Q: The target is the Helicobacter alpha-(1,2)-fucosyltransferase FutC1: MILAARNSVFVHIRRGDYVGIGCQLGIDYQKKALEYMAKRVPNMELFVFCEDLEFTQNLDLGYPFIDMTTRDKEEEAYWDMLLMQSCQHGIIANSTYSWWAAYLIKNPEKIIIGPKHWLFGHENILCKEWVKIESHFEVKSQKYNA

The starting minibinder is: GESLEEKREKAGERLAKILDKVGLGLTEDVKEFLVDSLKKGGEYGKSAIYALMALFPPKLTSEKKRKKLVKAVKDEDADPEPAVDAIEEVLQ

Co-folded model of the target and the binder:
Amino acid sequence: MILAARNSVFVHIRRGDYVGIGCQLGIDYQKKALEYMAKRVPNMELFVFCEDLEFTQNLDLGYPFIDMTTRDKEEEAYWDMLLMQSCQHGIIANSTYSWWAAYLIKNPEKIIIGPKHWLFGHENILCKEWVKIESHFEVKSQKYNA
Amino acid sequence: GESLEEKREKAGERLAKILDKVGLGLTEDVKEFLVDSLKKGGEYGKSAIYALMALFPPKLTSEKKRKKLVKAVKDEDADPEPAVDAIEEVLQ
């Protein structure tokens, strides 16, 4: 029996307090990142991590995904970081939480995609080898239809 | 008393010394990012502690120790020193 290699990719979507202050990324960033990733990771298996289940239940990223979103959180945040780092590739939010998850991925061929625009000058914390994709904070009309 | 900002500064300085002694193969930029994140607190500090826990999972496999660390970082306004204490104990 031949076991196919897992081509797991996480996407972290930060909502929560970012929504209240307008720092959540627009979904166009995740769509551009997924387009880049899908061309390079054959048979991509996508896992979405977020803290807002109502948002992810209505989310269309243009690719099927397994929704890993949970509602009740402090210990689950630690376990979610372990789960994200167990993937082979990652698409991070403008959040140090998923930055660390991606950094800890041990796959030497990992593809990590991060937003080019962070929080007020934090762009340069993305690792040199990470792919930086243009990003903007979400405009209201794109919040749930992206 | 000592302000939360002063407590964070002290915890960050203490973490810097721990990371220098243990030599985890982390680059200086990553060590600095961990320390600065702990000093900043909030989500940055919580994420730094979770990352440190993930770097040493065999030492943190005890459910009791893991739950203490998670509880210590639960509140953004909490003193970070107990989390640093727990990380130091794991690294001995």

A: All structures and binding effects here are computed rather than measured, so they may be mistaken.

Q: What does p.Phe33Ile + p.Tyr50Ile do to the binder? Phe33 rests against target Trp99, Trp100 and Ile125, and Tyr50 against target Ala77, Tyr78, Met81 and Tyr97.

A: Predicted affinity is lower. Ile33 loses target Ile125 and Ile50 loses target Tyr78, probably because isoleucine reaches less far than an aromatic ring. The starting design remains the parent sequence, the base for each variant until one improves on it.

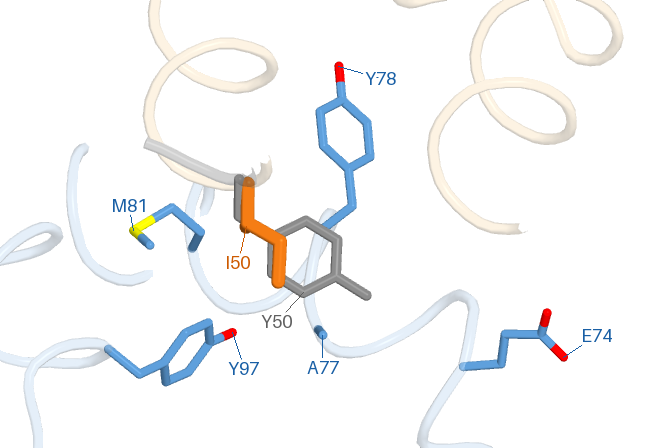
Binder p.Tyr50Ile, with the old side chain gray, the new one orange, and target residues including Tyr78 and Tyr97 blue. Dashes in these pictures mark polar contacts in a single prediction; the description keeps to bonds found in a majority of the models.

Q: What about p.Leu34Tyr + p.Glu43Leu? Leu34 contacts target Trp100, while Glu43 grazes target Arg14, Thr96 and Tyr97.

A: This variant is predicted to bind far more weakly, and it cannot be placed reliably on the target. Tyrosine may crowd the tryptophan, or leucine may suit its polar surroundings poorly.

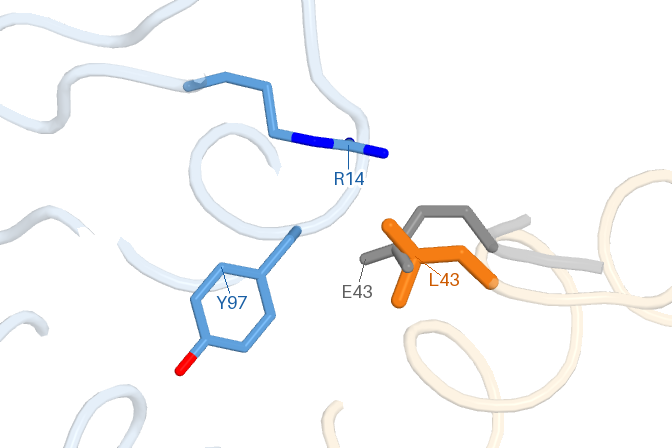
Binder p.Glu43Leu, overlaid on the parent pose, near target Arg14 and Tyr97.

Q: And p.Phe33Tyr + p.Ala48His? Both positions neighbour target Trp100, Phe33 closely and Ala48 only marginally.

A: Expect a much weaker binder. Its placement is uncertain, but an added hydroxyl or a bulky histidine could be hard to accommodate beside the tryptophan.

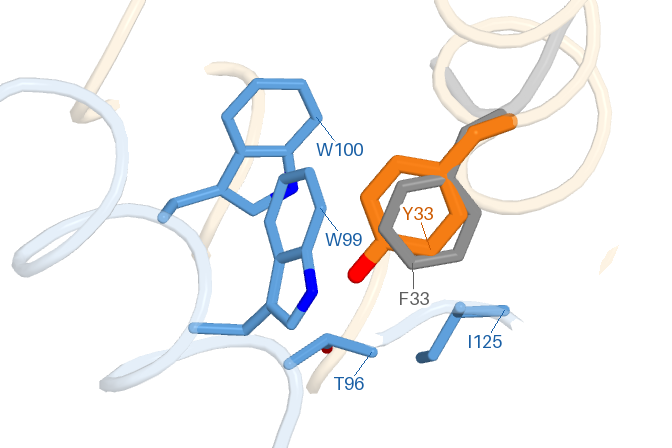
Binder p.Phe33Tyr, overlaid on the parent pose, with target Trp99, Trp100 and Ile125.

Q: How does p.Tyr50Phe + p.Leu55Trp + p.Arg66Asn fare? Tyr50 lies against target Tyr78 and Tyr97, and Leu55 against target Leu104. Arg66 forms a salt bridge with target Glu75 and leans on target Tyr78 and Trp79.

A: Predicted affinity is far lower. Phe50 keeps its neighbours and Trp55 adds target Trp100 and Tyr103, but Asn66 makes no lasting contact, and binder Ser47 loses a hydrogen bond. The extra aromatic contact apparently does not offset the disruption.

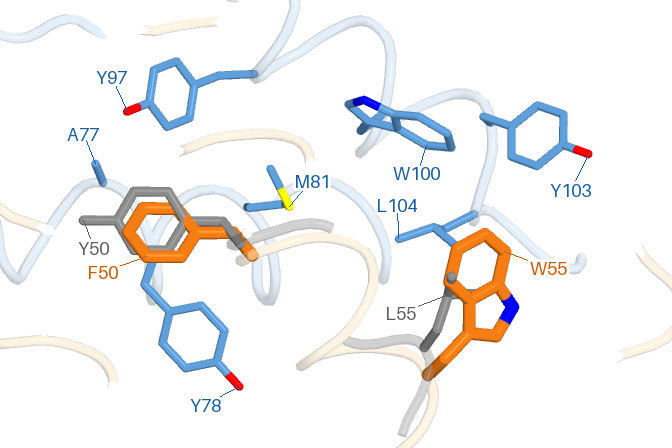
Binder p.Tyr50Phe + p.Leu55Trp among target Tyr78, Tyr97, Trp100 and Leu104.

Q: What happens with p.Leu34Met + p.Leu55Phe? These leucines touch target Trp100 and Leu104, respectively.

A: Predicted affinity is about the same, and the parent sequence stays. Both replacements keep those partners, suggesting that these positions accept some other hydrophobic shapes.

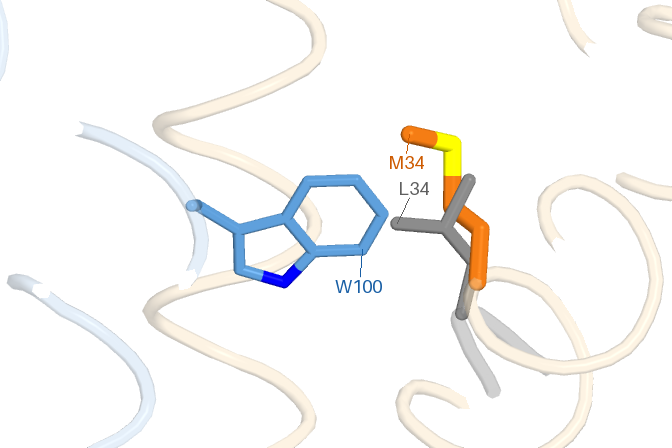
Binder p.Leu34Met beside target Trp100.

Q: What about p.Leu34Arg + p.Lys46Tyr? Leu34 sits on target Trp100, and Lys46 pairs with the opposite charge of target Glu74.

A: Binding is predicted to be much weaker, with no dependable arrangement of the complex. Putting a charge into a hydrophobic contact and removing a salt bridge could both contribute.

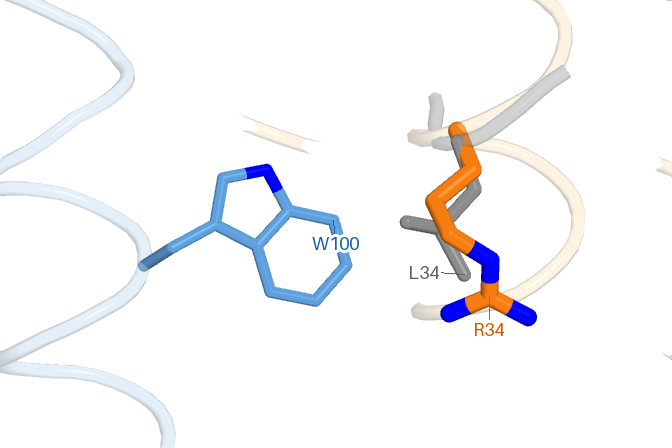
Binder p.Leu34Arg beside target Trp100.

Q: And p.Met53Lys + p.Arg66Gln? Both original residues touch target Tyr78, and Arg66 also engages target Glu75 and Trp79.

A: This is expected to be a weaker binder. Lys53 still reaches target Tyr78, but Gln66 has no stable partner, and binder Ser47 loses its hydrogen bond. The cost may come from these losses, from the new charge at 53, or from both.

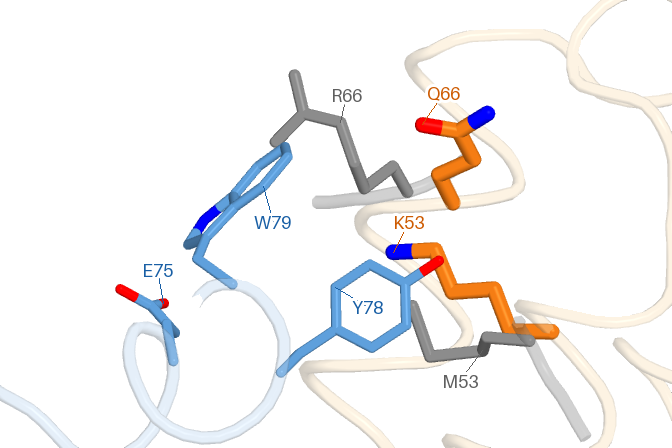
Binder p.Met53Lys + p.Arg66Gln with target Glu75, Tyr78 and Trp79.

Q: What does p.Phe33Glu + p.Leu34Arg + p.Leu55His do? Together, the original residues cover target Trp99, Trp100, Leu104 and Ile125.

A: Predicted affinity falls sharply, and no reliable bound structure emerges. Charged and polar groups are costly to take out of water, and this hydrophobic patch probably offers them little in return.

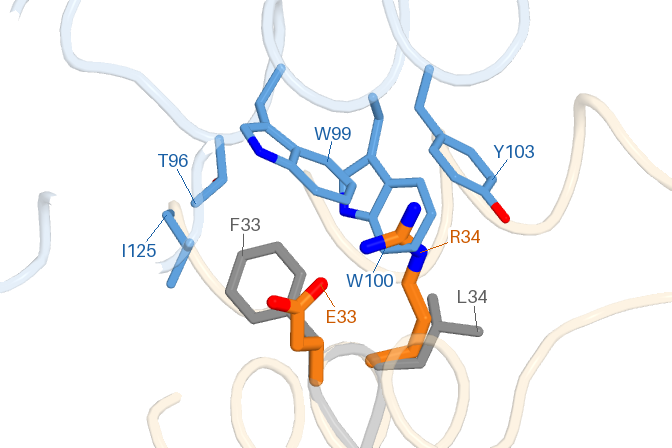
Binder p.Phe33Glu + p.Leu34Arg, overlaid on the parent pose, near target Trp99 and Trp100.

Q: How about p.Ala51Val + p.Arg66Phe? Ala51 lies against target Trp100, and Arg66 against target Glu75, Tyr78 and Trp79.

A: The variant is predicted to bind far more weakly. Its contacts are uncertain, but branched valine may need more room than is available, and phenylalanine cannot form the salt bridge.

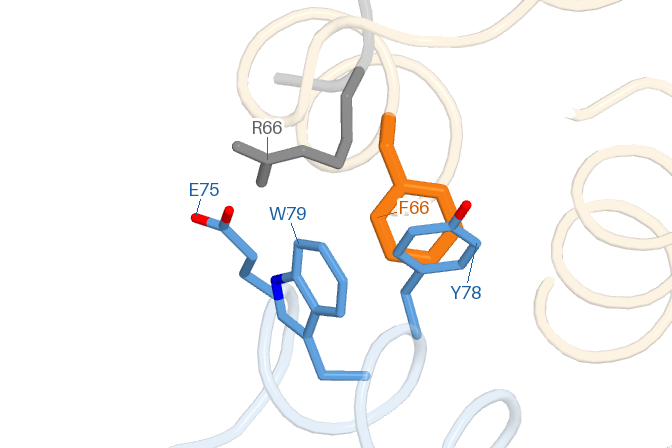
Binder p.Arg66Phe, overlaid on the parent pose, with target Glu75, Tyr78 and Trp79.

Q: And p.Ser47Ala + p.Arg66Gln? Ser47 touches target Thr96 and Tyr97, hydrogen bonding to the latter's backbone, while Arg66 pairs with target Glu75.

A: Predicted affinity is essentially unchanged, so the parent sequence is kept. Ala47 retains both neighbours without the hydrogen bond. Gln66 now hydrogen bonds to target Tyr78, and binder Lys67 and Val70 reach target Trp79 and Tyr78. These gains may compensate, so the arginine seems replaceable in some settings.

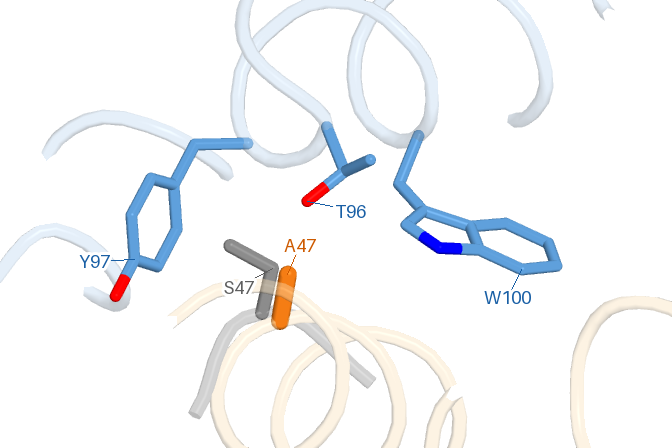
Binder p.Ser47Ala near target Thr96, Tyr97 and Trp100.

Q: What follows from p.Val30Ala + p.Tyr44Ala? Val30 contacts target Trp100 and Tyr103. Tyr44 rests on target Thr96 and His122 and hydrogen bonds to the histidine.

A: A much weaker binder is expected, with no trustworthy placement. Trimming both side chains to methyl groups probably removes too much contact surface.

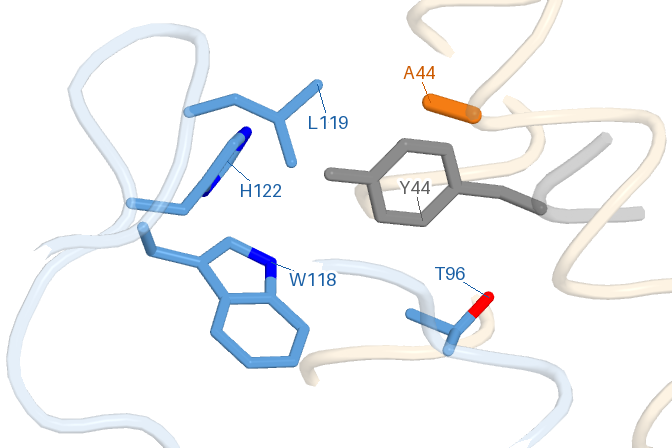
Binder p.Tyr44Ala with target Thr96, Trp118 and His122.

Q: What about p.Ala51Trp + p.Lys74His? Ala51 touches target Trp100, and binder Lys74 only brushes target Glu74.

A: Predicted affinity is far lower, and the bound position is unresolved. A clash between the two tryptophans is plausible, though the histidine's effect cannot be separated out.

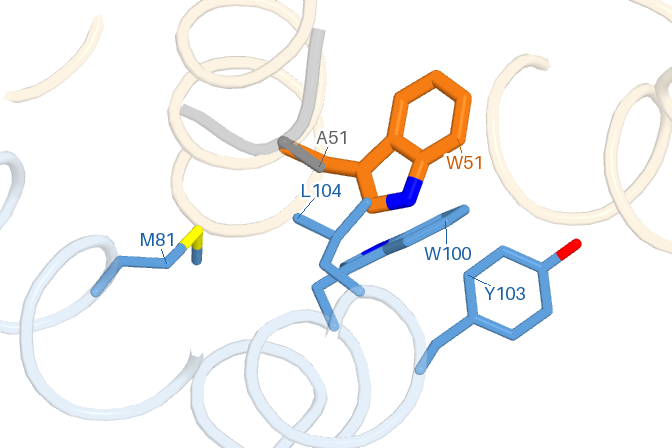
Binder p.Ala51Trp, overlaid on the parent pose, among target Met81, Trp100 and Leu104.

Q: And p.Phe33Tyr + p.Ala48Gly + p.Lys74Glu? Phe33 sits against target Trp99 and Trp100, while Ala48 and Lys74 skim target Trp100 and Glu74, respectively.

A: It is predicted to bind much more weakly, without a clear docking position. The hydroxyl may be poorly accommodated, glycine may loosen the helix, and the new glutamate may repel target Glu74.

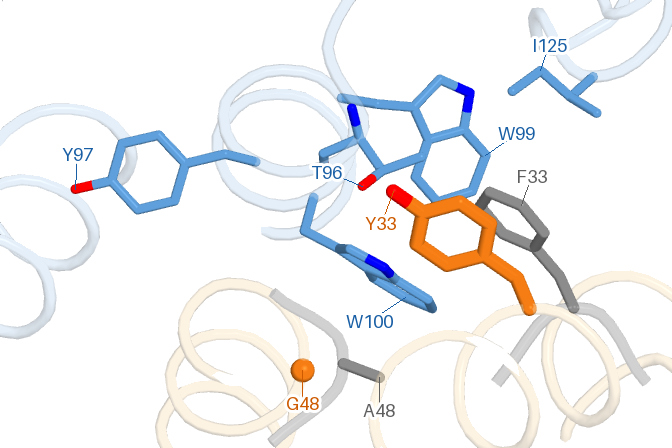
Binder p.Phe33Tyr + p.Ala48Gly, overlaid on the parent pose, near target Trp99 and Trp100.

Q: How does p.Ala48Leu + p.Arg66Leu do? Ala48 just reaches target Trp100, and Arg66 meets target Glu75, Tyr78 and Trp79.

A: Computed affinity is much lower. No contacts can be assigned with confidence, but crowding at 48 and the loss of polar bonding at 66 are possible causes.

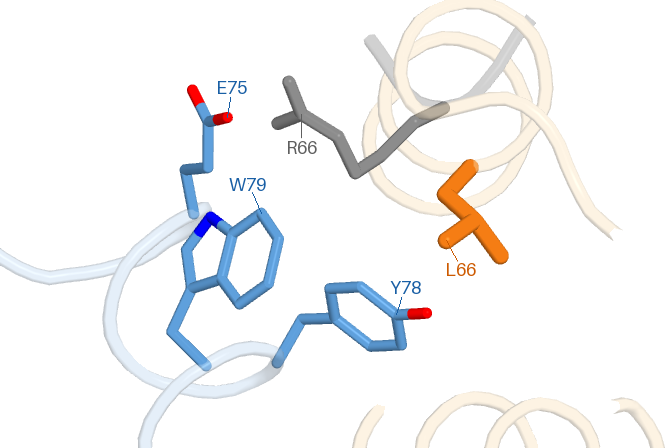
Binder p.Arg66Leu, overlaid on the parent pose, with target Glu75, Tyr78 and Trp79.

Q: What about p.Glu43Asn + p.Ala51Ser? Glu43 lightly touches target Arg14, Thr96 and Tyr97, and Ala51 faces target Trp100.

A: This variant is expected to be a far weaker binder, and its position is uncertain. Serine may bury an unpaired hydroxyl against the tryptophan, although either substitution could be responsible.

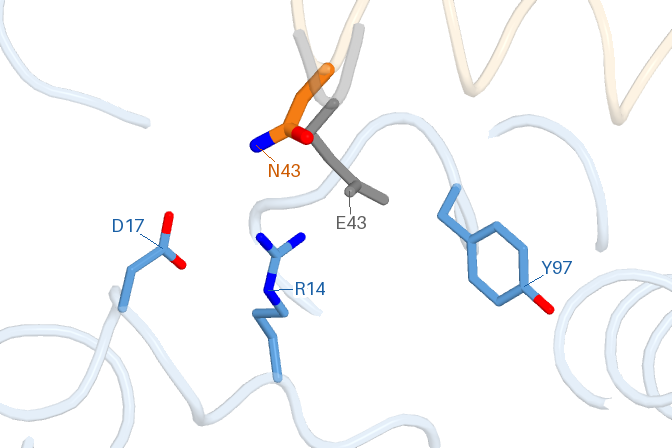
Binder p.Glu43Asn near target Arg14, Asp17 and Tyr97.

Q: And p.Ser47Gly + p.Pro57Lys? Ser47 contacts target Thr96 and hydrogen bonds to the backbone of target Tyr97. Pro57, also in the binder's third helix, has no lasting target contact.

A: Predicted affinity is higher, and this becomes the parent sequence. Gly47 only grazes the target, while Lys57 meets target Leu82. Binder Glu43 gains a backbone hydrogen bond to target Thr96, and binder Tyr44 switches its hydrogen bond from target His122 to Trp118. Losing a side chain or a helix-distorting proline may let the helix settle more favorably.

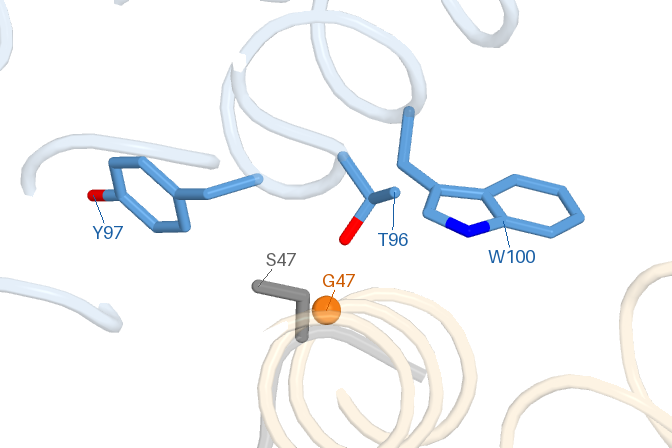
Binder p.Ser47Gly near target Thr96, Tyr97 and Trp100.

Q: What does p.Tyr50His + p.Glu76Asp do? Tyr50 touches target Ala77, Tyr78, Met81 and Tyr97, and now hydrogen bonds to the backbone of target Glu74. Binder Glu76 lies near the like charge of target Asp17.

A: Predicted binding hardly changes, and neither substitution is kept. His50 loses the hydrogen bond and target Tyr78, while Asp76 leaves the like charges close. The contacts do not explain why those losses cost so little.

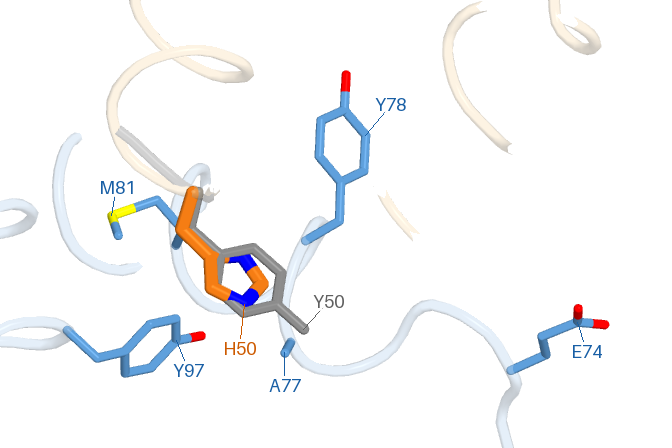
Binder p.Tyr50His with target Glu74, Tyr78, Met81 and Tyr97.

Q: How about p.Val30Ile + p.Glu43Asn + p.Glu76Phe? Val30 touches target Trp100 and Tyr103. Glu43 now has a salt bridge to target Arg14 and hydrogen bonds to target Ser95 and Thr96, and Glu76 is still near target Asp17.

A: The variant is predicted to bind more tightly and becomes the parent sequence. Ile30 keeps both aromatic partners, Asn43 trades its earlier bonds for a hydrogen bond to target Asp17, and Phe76 makes no persistent contact. Binder Leu60 gains target Tyr78, while binder Tyr50 loses target Met81. Less negative charge near the aspartate may help, as may fuller packing at 30. Since Asn43 is tolerated here, Ser51 looks the likelier problem earlier, though the parent sequence differs.

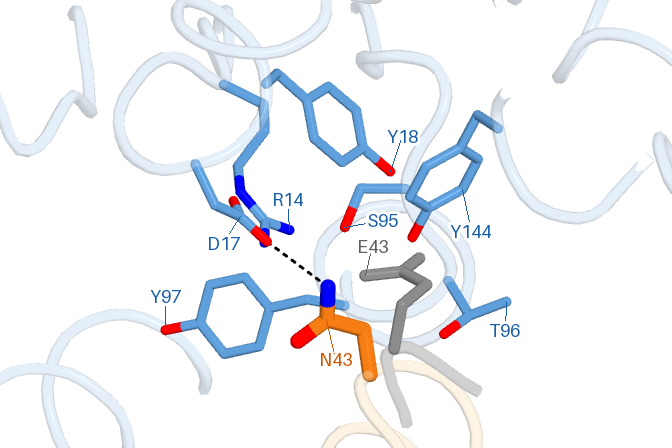
Binder p.Glu43Asn among target Arg14, Asp17, Ser95 and Thr96.

Q: And p.Pro58Asp + p.Ala78Glu? Neither binder residue touches the target consistently.

A: A stronger binder is expected, and both substitutions are kept. Neither new residue holds a target contact, although the salt bridge from binder Arg66 to target Glu75, seen in the starting design, reappears. The effect may be indirect, perhaps through the binder's helices, but the contacts do not settle it.

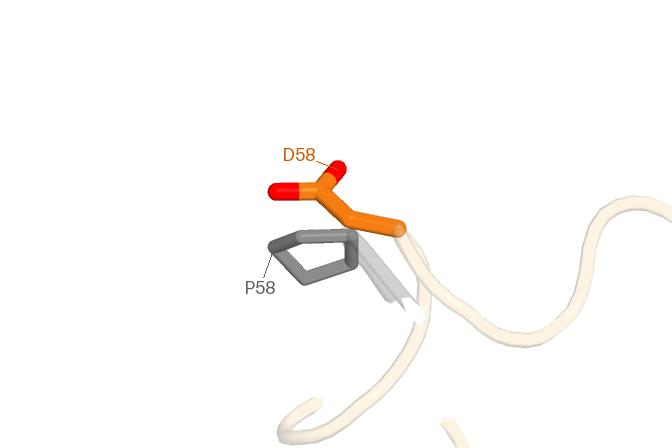
Binder p.Pro58Asp, with no target residue close enough to show.

Q: Which design is best overall?

A: It carries p.Val30Ile + p.Glu43Asn + p.Ser47Gly + p.Pro57Lys + p.Pro58Asp + p.Glu76Phe + p.Ala78Glu. Its predicted affinity is far higher than the starting design's, and its interface is modelled with confidence.

Its sequence is: GESLEEKREKAGERLAKILDKVGLGLTEDIKEFLVDSLKKGGNYGKGAIYALMALFKDKLTSEKKRKKLVKAVKDFDEDPEPAVDAIEEVLQ

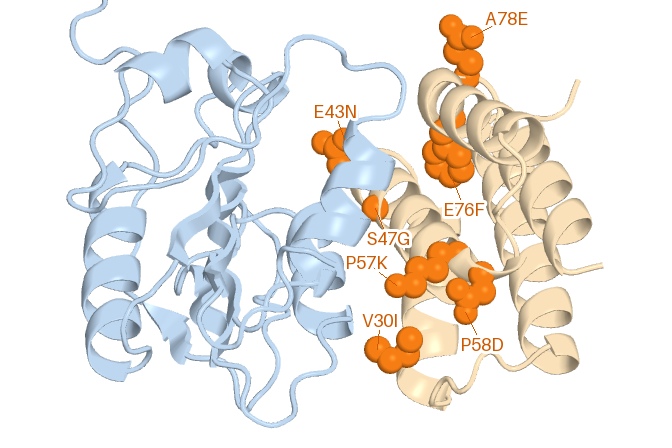
The final complex, with the target pale blue, the binder pale orange, and side chains that differ from the start as orange spheres.

Q: What does this target want from a binder?

A: The predictions favor a hydrophobic face over target Trp99, Trp100, Tyr103 and Leu104, supplied by binder Ile30, Phe33, Leu34, Leu55 and a small Ala51. Methionine at 34 with phenylalanine at 55 is also tolerated. A second patch, around target Tyr78, takes the binder's aromatic Tyr50, hydrophobic Met53 and Leu60, and Arg66, whose long polar side chain also pairs with target Glu75.

They also favor hydrogen bonds from binder Asn43 to target Arg14 and Asp17, and from binder Tyr44 to target Trp118 and His122. Glycine at 47, replacing the prolines at 57 and 58, and removing the acid at 76 all accompany predicted gains.

The predictions argue against charge or added hydroxyls at binder positions 33 and 34, larger residues at 48 and 51, and trimming 30 and 44 together. Because every variant combines substitutions, these patterns are better supported than the effect of any single change.